# Editing a minibinder against DNA-3-methyladenine glycosylase II

A protein surface that mixes aromatic rings, aliphatic side chains and charged groups poses a chemical problem: a binder must displace water from the oily parts without leaving the polar parts stranded. Here that surface is a mostly helical site on DNA-3-methyladenine glycosylase II from Coriobacteriia, and the binder is a 65-residue helical minibinder.

Target sequence: MKYIGDLEYSRPESAFHSLAHSIIEQMLSMKAGRAIESRLRELCDGDYTPECIAGIPAENIKSCGMSFRKVQSLKTLAEYALANDLESLAELPDEDVYKTLVQLPGIGKWTCDMFLLFYLGRPDILPVEDGALRQAFEWLYGAPIVSKEVQAVVCSLWRPYSSTAVRYLYRALNTGLVKEFAQPEMLWS

Starting binder: ERERERERERERAFLRFLYDLRIEIKEKVKVLRKYPNNPKYVKKYLKKAKKKAKKYVKKYSKVLN

Predicted structure:
């Protein structure tokens, strides 16, 4: 699970690393994304910084195994990080973080949700578009989170602390409970 | 060892709390589907439910920290 591992491994080194990690892993398996990220770290002498990403030719970054669209997204993010303090996003409300980040090419709602949830530790993130959340949610409740009525009720019950529930559902999926127990009530038998 | 056991117990307890909300979710979804053309009633109805759930989620988020 791409970002579920934040409950099982270290947080990203910086806001830049969190967002770059998400760009690299878009539409990829966790294994494939990590292989690309490892090669990028090697290209940058162990750590891909905004300075390195902005300075290295796009072809060299592409050779790590990512599309030119992702390479351009990474370079735009790096240029933004050189001109702006990405860590200052922590001082903005969630809505303003979304507005700021979605202006960057290749950064959409999912990438913003992962950043807010796992890097900034925001308390009220509900990433309804995330496949892992959808799977764990349906296991727990027997109802699809994509249903607008279900979302409205869930927001009324989980907000303003949705992130706690989300992290535990990711944990349940990541530790195998969802696969091992066909129905959640089996956990309490 | 003991810390891992307590963490697992907290995880199971919080999952149980979330699971118990399923009854309220089912009931409120039925209400929303019954009155799709009355957004003021739906908004008021959901606002009343929010206070109870907020208290429970806040309680368990402190246990996690």
């Amino acid at each position: 699970m791409k970002y579920i591992g934040d409950l099982e491994y270290s947080r990203p080194e910086s806001a830049f690393h969190s967002l770059a990690h998400s760009i690299i892993e878009q539409m990829l398996s966790m294994k494939a994304g990590r292989a690309i990220e490892s090669r990028l770290r090697e290209l940058c002498d162990g750590d891909y910084t905004p300075e390195c990403i902005a300075g290295i030719p796009a072809e060299n970054i592409k050779s790590c195994g990512m599309s030119f669209r992702k390479v351009q997204s990474l370079k735009t993010l790096a240029e933004y990080a050189l001109a702006n303090d990405l860590e200052s996003l922590a001082e903005l409300p969630d809505e303003d973080v979304y507005k700021t980040l979605v202006q960057l090419p290749g950064i959409g709602k999912w990438t913003c949700d992962m950043f807010l949830l796992f890097y900034l530790g925001r308390p009220d993130i509900l990433p309804v578009e995330d496949g892992a959340l959808r799977q764990a949610f349906e296991w727990l409740y027997g109802a699809p989170i994509v249903s607008k009525e279900v979302q409205a009720v869930v927001c009324s019950l989980w907000r303003p602390y949705s992130s706690t529930a989300v992290r535990y559902l990711y944990r349940a999926l990541n530790t195998g409970l969802v696969k091992e127990f066909a129905q959640p009530e089996m956990l309490w038998s | 060892e003991r810390e891992r056991e307590r963490e697992r117990e907290r995880e199971r307890a919080f999952l149980r709390f979330l699971y118990d909300l399923r009854i309220e979710i089912k009931e409120k979804v039925k209400v929303l589907r019954k009155y799709p053309n009355n957004p003021k009633y739906v908004k008021k109805y959901l606002k009343k439910a929010k206070k109870k759930a907020k208290k429970y989620v806040k309680k368990y988020s402190k246990v996690l920290n």

All structures and binding outcomes here are computational estimates, and none has been measured. Each variant is made from, and compared with, the best design so far, called the parent sequence. Edits are always to the binder.

## K26F and A53V

K26, in helix 1, has no steady target contact, while A53, in helix 2, rests against target L157. How does K26F with A53V rate as a modification to binding?

Neutral, most likely: predicted binding is about the same, and neither edit is kept. F26 only grazes target Y141 and A143, and V53 still meets L157, so the extra bulk seems to bury little new surface here.

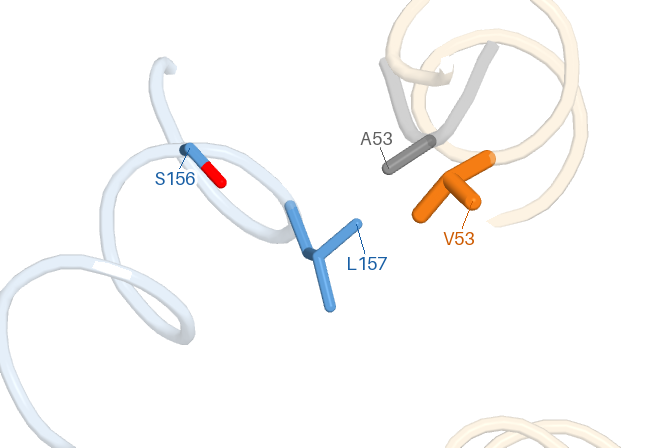
A53V beside target S156 and L157, with the old side chain gray, the new one orange and target residues blue. Throughout, dashed lines are the polar contacts of just the one model drawn; some don't hold up in repeat predictions, and the text doesn't count them.

## K28T and V57Q

K28, in helix 1, lies against target V153, and V57, in helix 2, brushes target Y161. Would K28T with V57Q tighten or loosen the grip?

Tighten it, by prediction, and both edits enter the parent sequence. T28 keeps the V153 contact, and Q57 has no steady partner. Elsewhere, binder L46 and K50 gain hydrogen bonds to target S156, and K50 another to the backbone of target R159. Helix 2 may be seated better, though neither edit can claim the credit alone.

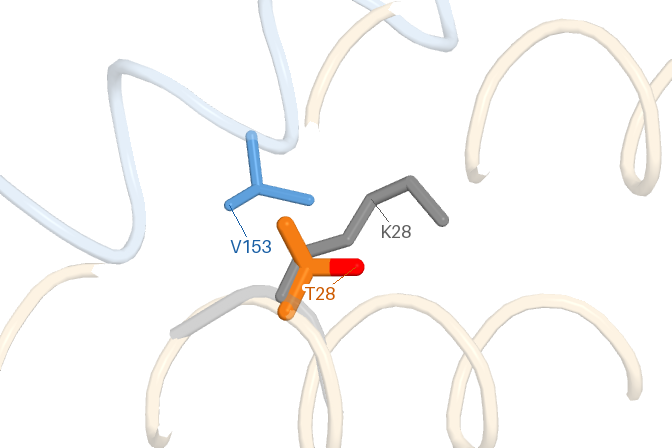
K28T beside target V153.

## L15I

L15, in helix 1, contacts target Y168 and A172. Suppose someone claims that L15I binds better than the parent sequence. Agree or disagree?

Disagree; it is predicted to bind worse, and leucine stays. I15 meets target W139 instead of the former partners. Isoleucine is the same size as leucine but branches nearer the backbone, a shape that probably fits this spot less well.

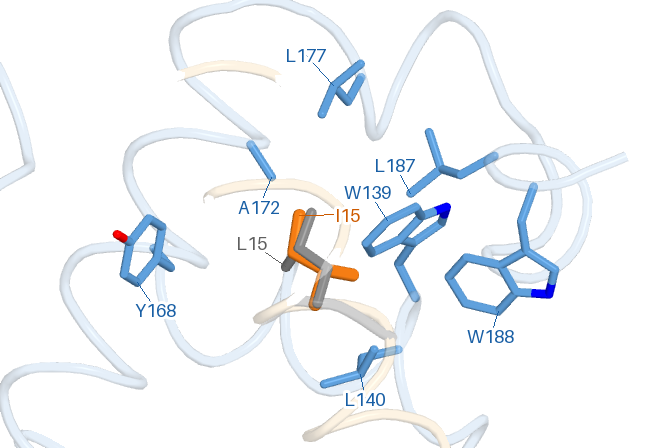
L15I among target residues including W139, Y168 and A172.

## Y19D and L32F

In helix 1, Y19 nestles among target L140, P184, E185 and W188 and hydrogen-bonds to E185, while L32 touches target E149. Does Y19D with L32F disrupt association?

Yes, severely, according to the prediction, and the pair is dropped. No reliable bound arrangement emerges. The likelier culprit is Y19D, which replaces a well-surrounded ring with a negative charge near target E185, but this variant does not separate the edits.

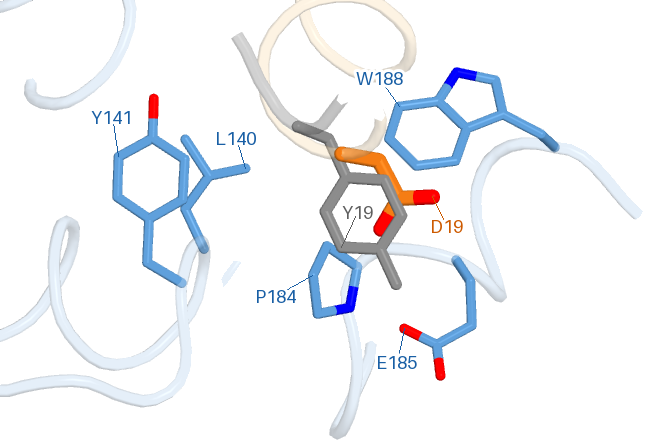
Y19D laid onto the parent's pose, near target L140, P184, E185 and W188.

## K26F

K26 still has no steady partner on the target. Does K26F alone help, hurt or make no difference?

It helps predicted binding and is carried forward. F26 now sits among target F137, Y141, A143 and V150, plausibly covering a hydrophobic patch that lysine left unused. The same ring only skimmed the target when paired with A53V in the starting design, so its value appears to depend on the surrounding sequence.

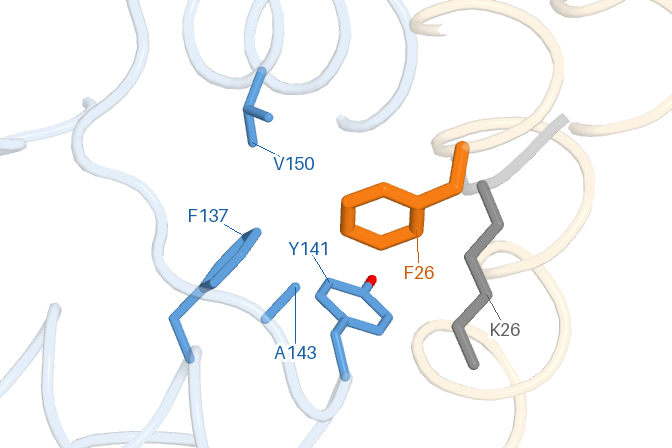
K26F with target F137, Y141, A143 and V150.

## I25N

I25, in helix 1, presses against target Y141, V153, V154 and L157. How should I25N be rated as a change to binding?

Most likely very harmful: the prediction is far worse and gives no dependable pose, so I25 stays. Asparagine is similar in size, but its amide needs hydrogen bonds that this largely nonpolar patch probably cannot supply.

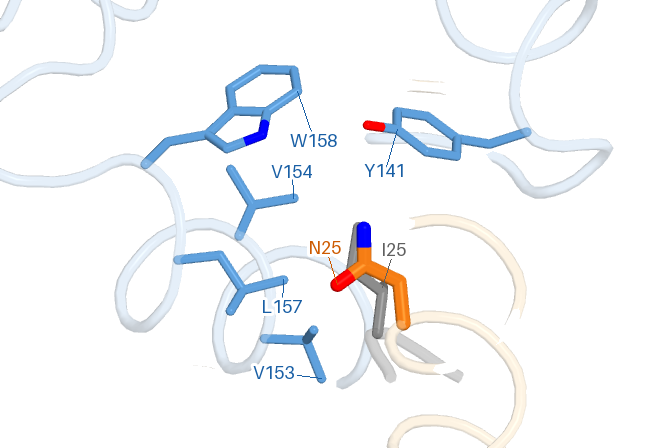
I25N with target Y141, V153, V154, L157 and W158.

## R22W

R22, in helix 1, lies against target Y141. Would R22W tighten or loosen the hold on the target?

Loosen it greatly, in the model, and arginine is retained. W22 touches target Y141 and A143 and hydrogen-bonds to the Y141 backbone. However, the binder shifts: its R12 loses target L187 and W188, and its I25 loses Y141. The rigid ring seems to make local contacts at the expense of the wider fit.

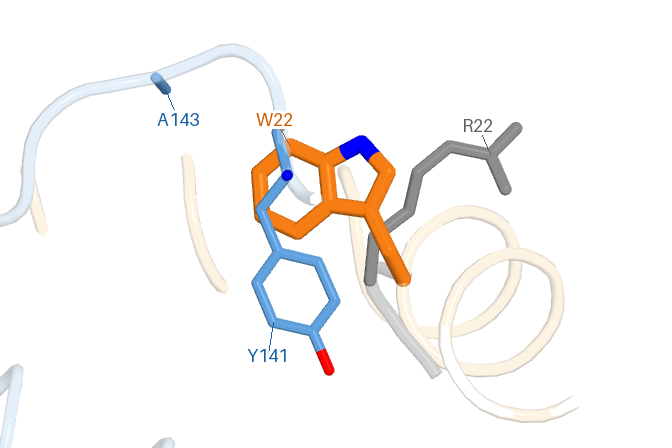
R22W beside target Y141 and A143.

## R12Y and L18Y

In helix 1, R12 touches target L187 and hydrogen-bonds with L187 and W188. L18 contacts target L140, W158 and A165, with a backbone hydrogen bond to Y141. The claim is that R12Y with L18Y improves on the parent sequence. Agree or disagree?

Disagree; computed binding is worse, and neither edit is kept. Y12 rests on target L177 and L187 without the former hydrogen bonds. Y18 trades target L140 for T164 and hydrogen-bonds to the A165 backbone, while binder F14 loses target Y161 and A165. Either the lost bonds or crowding by Y18 could be responsible.

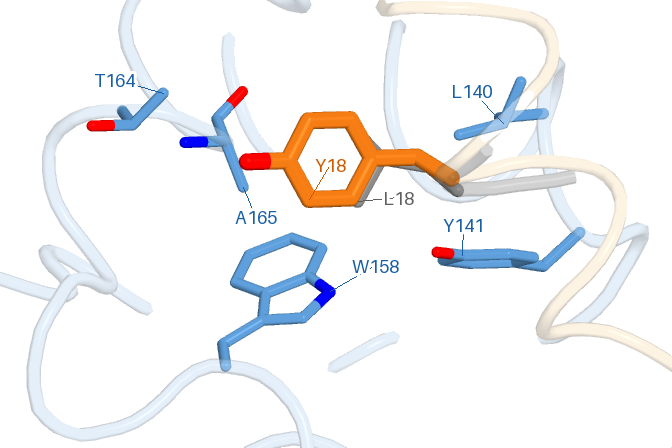
L18Y with target L140, Y141, W158, T164 and A165.

## L18K and L21E

L18 sits against target L140, W158 and A165, and L21, one turn along, lightly touches target Y141, L157 and W158. Does L18K with L21E disrupt association?

Yes, predicted association suffers badly, and both leucines stay. The variant has no trustworthy pose. Burying two charges against nonpolar side chains would carry a steep cost in lost hydration, though each edit's share is unknown.

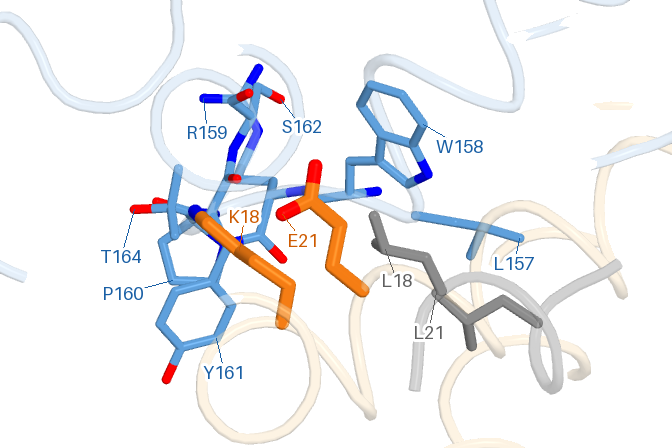
L18K and L21E laid onto the parent's pose, near target L157, W158, Y161 and T164.

## L18P and A53L

Besides its side-chain contacts, L18 makes a backbone hydrogen bond to target Y141. A53 now only skims target L157. Does L18P with A53L help, hurt or leave binding unchanged?

It is predicted to hurt greatly, and the pair is discarded. No convincing complex is modelled. Proline lacks the amide hydrogen that a helix needs and may distort helix 1, although a contribution from the larger L53 cannot be excluded.

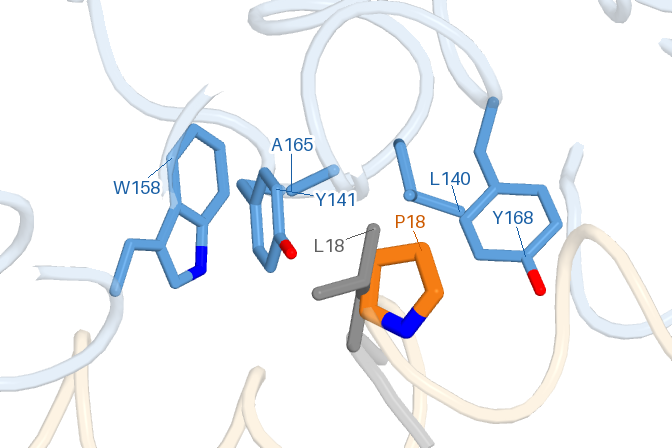
L18P with target L140, Y141, W158, A165 and Y168.

## R16D and Y19R

R16, in helix 1, leans on target W188, as does Y19, which also contacts target L140, P184 and E185. How does R16D with Y19R rate as a modification?

Strongly harmful, by prediction, so the parent sequence stands. D16 scarcely reaches W188, and R19 keeps only that partner. The binder shifts, and its E11 loses target Y168 and a salt bridge to target R171. Both variants that remove Y19 fare very poorly, suggesting that its ring is an anchor, though each carries a second edit.

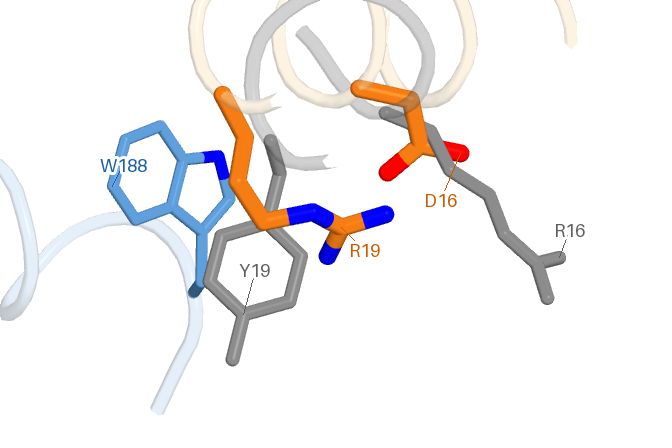
Y19R and R16D near target W188, with the old binder laid onto the new pose.

## T28N and R33K

In helix 1, T28 touches target V153, while R33 rests on target E149 and hydrogen-bonds to S147. Would T28N with R33K tighten or loosen the grip?

Loosen it, the prediction says, and neither is adopted. N28 and K33 keep V153 and E149 respectively, but the S147 bond disappears. Binder I25 also loses target L157, and binder F26 loses target F137. Lysine may preserve the charge without matching arginine's hydrogen-bonding reach, though T28N could also contribute.

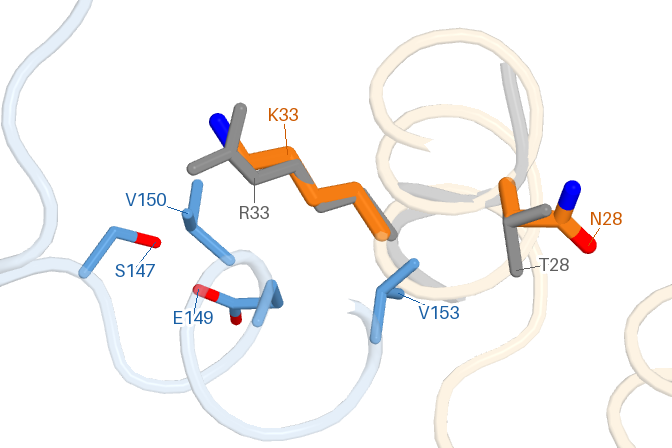
R33K and T28N with target S147, E149, V150 and V153.

## Q57V

In the current parent sequence, Q57 lies against target Y161 and hydrogen-bonds to it. Consider the claim that restoring the original valine gives a better binder. Agree or disagree?

Disagree; it is expected to bind worse, and glutamine stays. V57 makes no steady target contact. This reversal isolates one of the earlier paired edits and suggests that a longer, polar side chain is useful for reaching Y161.

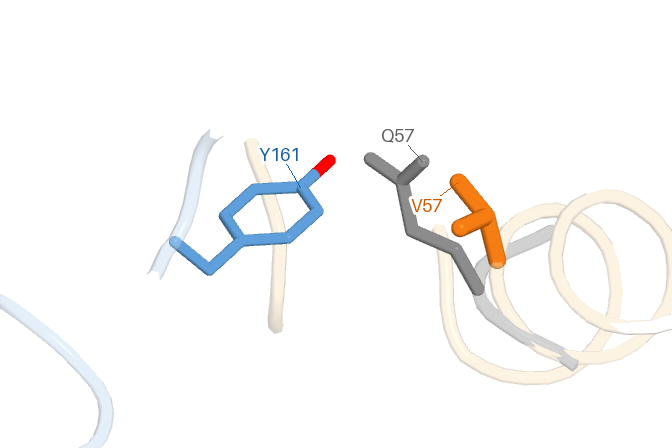
Q57V beside target Y161.

## E11W and R22Y

E11, in helix 1, contacts target Y168 and forms a salt bridge with target R171. R22 rests on target Y141. Does E11W with R22Y disrupt association?

Yes, the modelled loss is large, and both edits are dropped. W11 spreads over target Y168, R171, A172, T175 and L177, and Y22 reaches target Y141, L157 and W158. Yet the salt bridge is gone, the pose moves, and binder R12 loses target L187 and W188. As with R22W, a ring at position 22 may displace the helix, but E11W could share the blame.

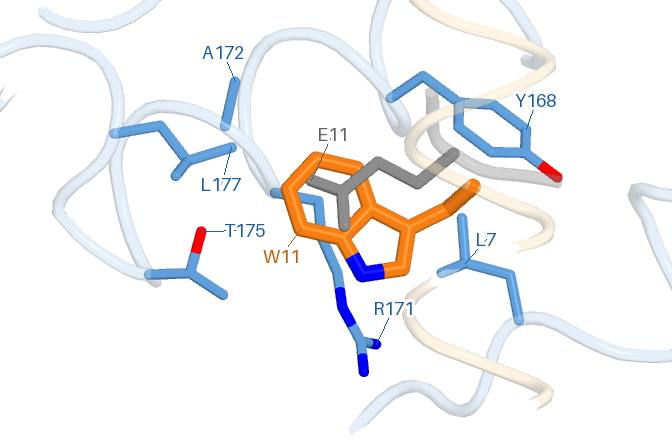
E11W among target residues including Y168, R171, A172, T175 and L177.

## L32F and A53V

L32 touches target E149, and A53 makes only glancing contact with target L157. Is L32F with A53V helpful, hurtful or neutral?

Helpful, by prediction, and both edits are carried forward. F32 covers target V153 as well as E149, and V53 settles against L157. Binder Q57 moves its hydrogen bond from target Y161 to the R159 backbone. Modestly larger nonpolar groups probably fill spare room, though neither edit is isolated. The result also points to Y19D as the trouble in the earlier pairing with L32F.

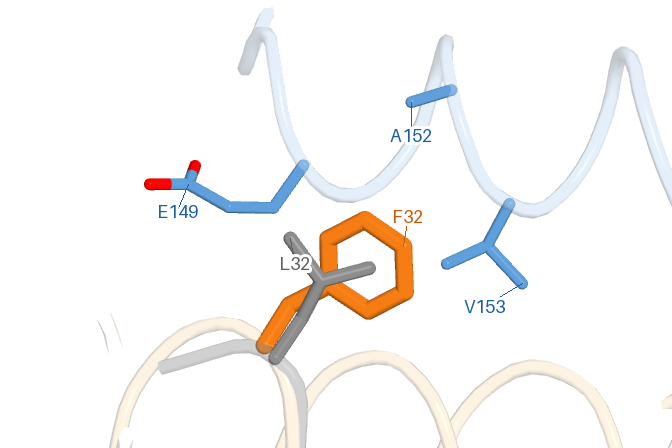
L32F with target E149, A152 and V153.

## F14D

F14, in helix 1, lies across target T164, A165 and Y168. How does F14D rate as a change to binding?

Very harmful, most likely: the prediction is far worse, with no credible pose, and F14 stays. Aspartate probably fails to cover the surface that the ring occupied, and it brings a charge that is costly to bury.

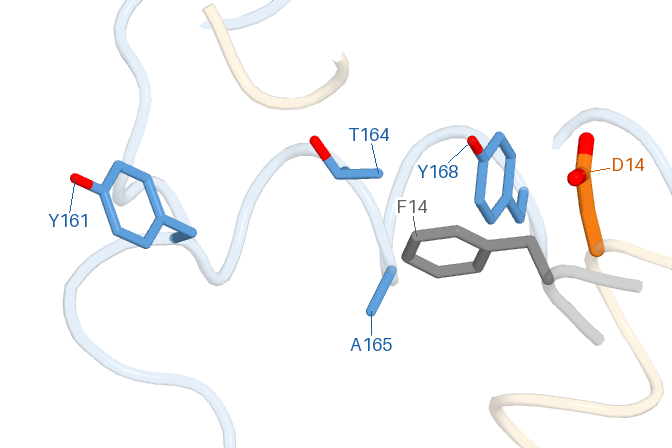
F14D with target Y161, T164, A165 and Y168.

## What the target wants from a binder

The best design carries K26F, K28T, L32F, A53V and V57Q. It is predicted to bind far better than the start, with a confidently modelled interface.

Final binder: ERERERERERERAFLRFLYDLRIEIFETVKVFRKYPNNPKYVKKYLKKAKKKVKKYQKKYSKVLN

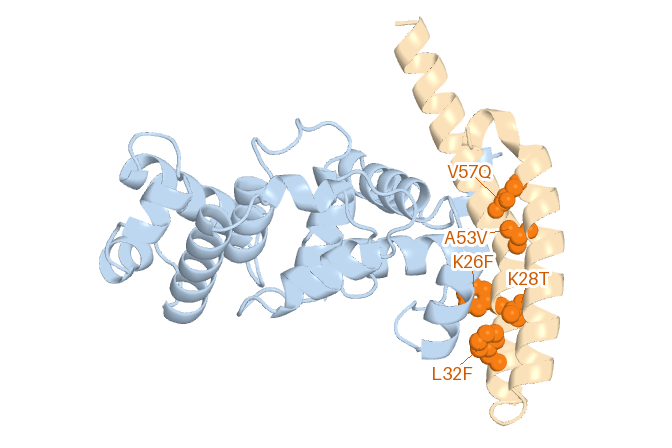
The final complex, with the target pale blue, the binder pale orange and side chains that differ from the start as orange spheres.

The predictions favor a hydrophobic stripe along binder helix 1. F14, L15 and L18 cover the region around target A165 and Y168, Y19 sits by target L140 and W188, and I25 and F26 both meet target Y141. Rings suit positions 14, 19 and 26, leucine suits 15 and 18, and isoleucine suits 25. Together, binder F32 and V53 add packing on target V153 and L157.

Around this stripe, the predictions favor long polar side chains on the binder: R22 against target Y141 and Q57 near target R159 and Y161. Paired edits also suggest keeping E11 for target R171, R12 for target W188 and R33 for target S147.

They disfavor charged or small polar groups within the stripe, proline within helix 1, isoleucine at position 15 and aromatic bulk at position 22. Larger side chains appear to pay off only where they add contact without moving the binder out of place.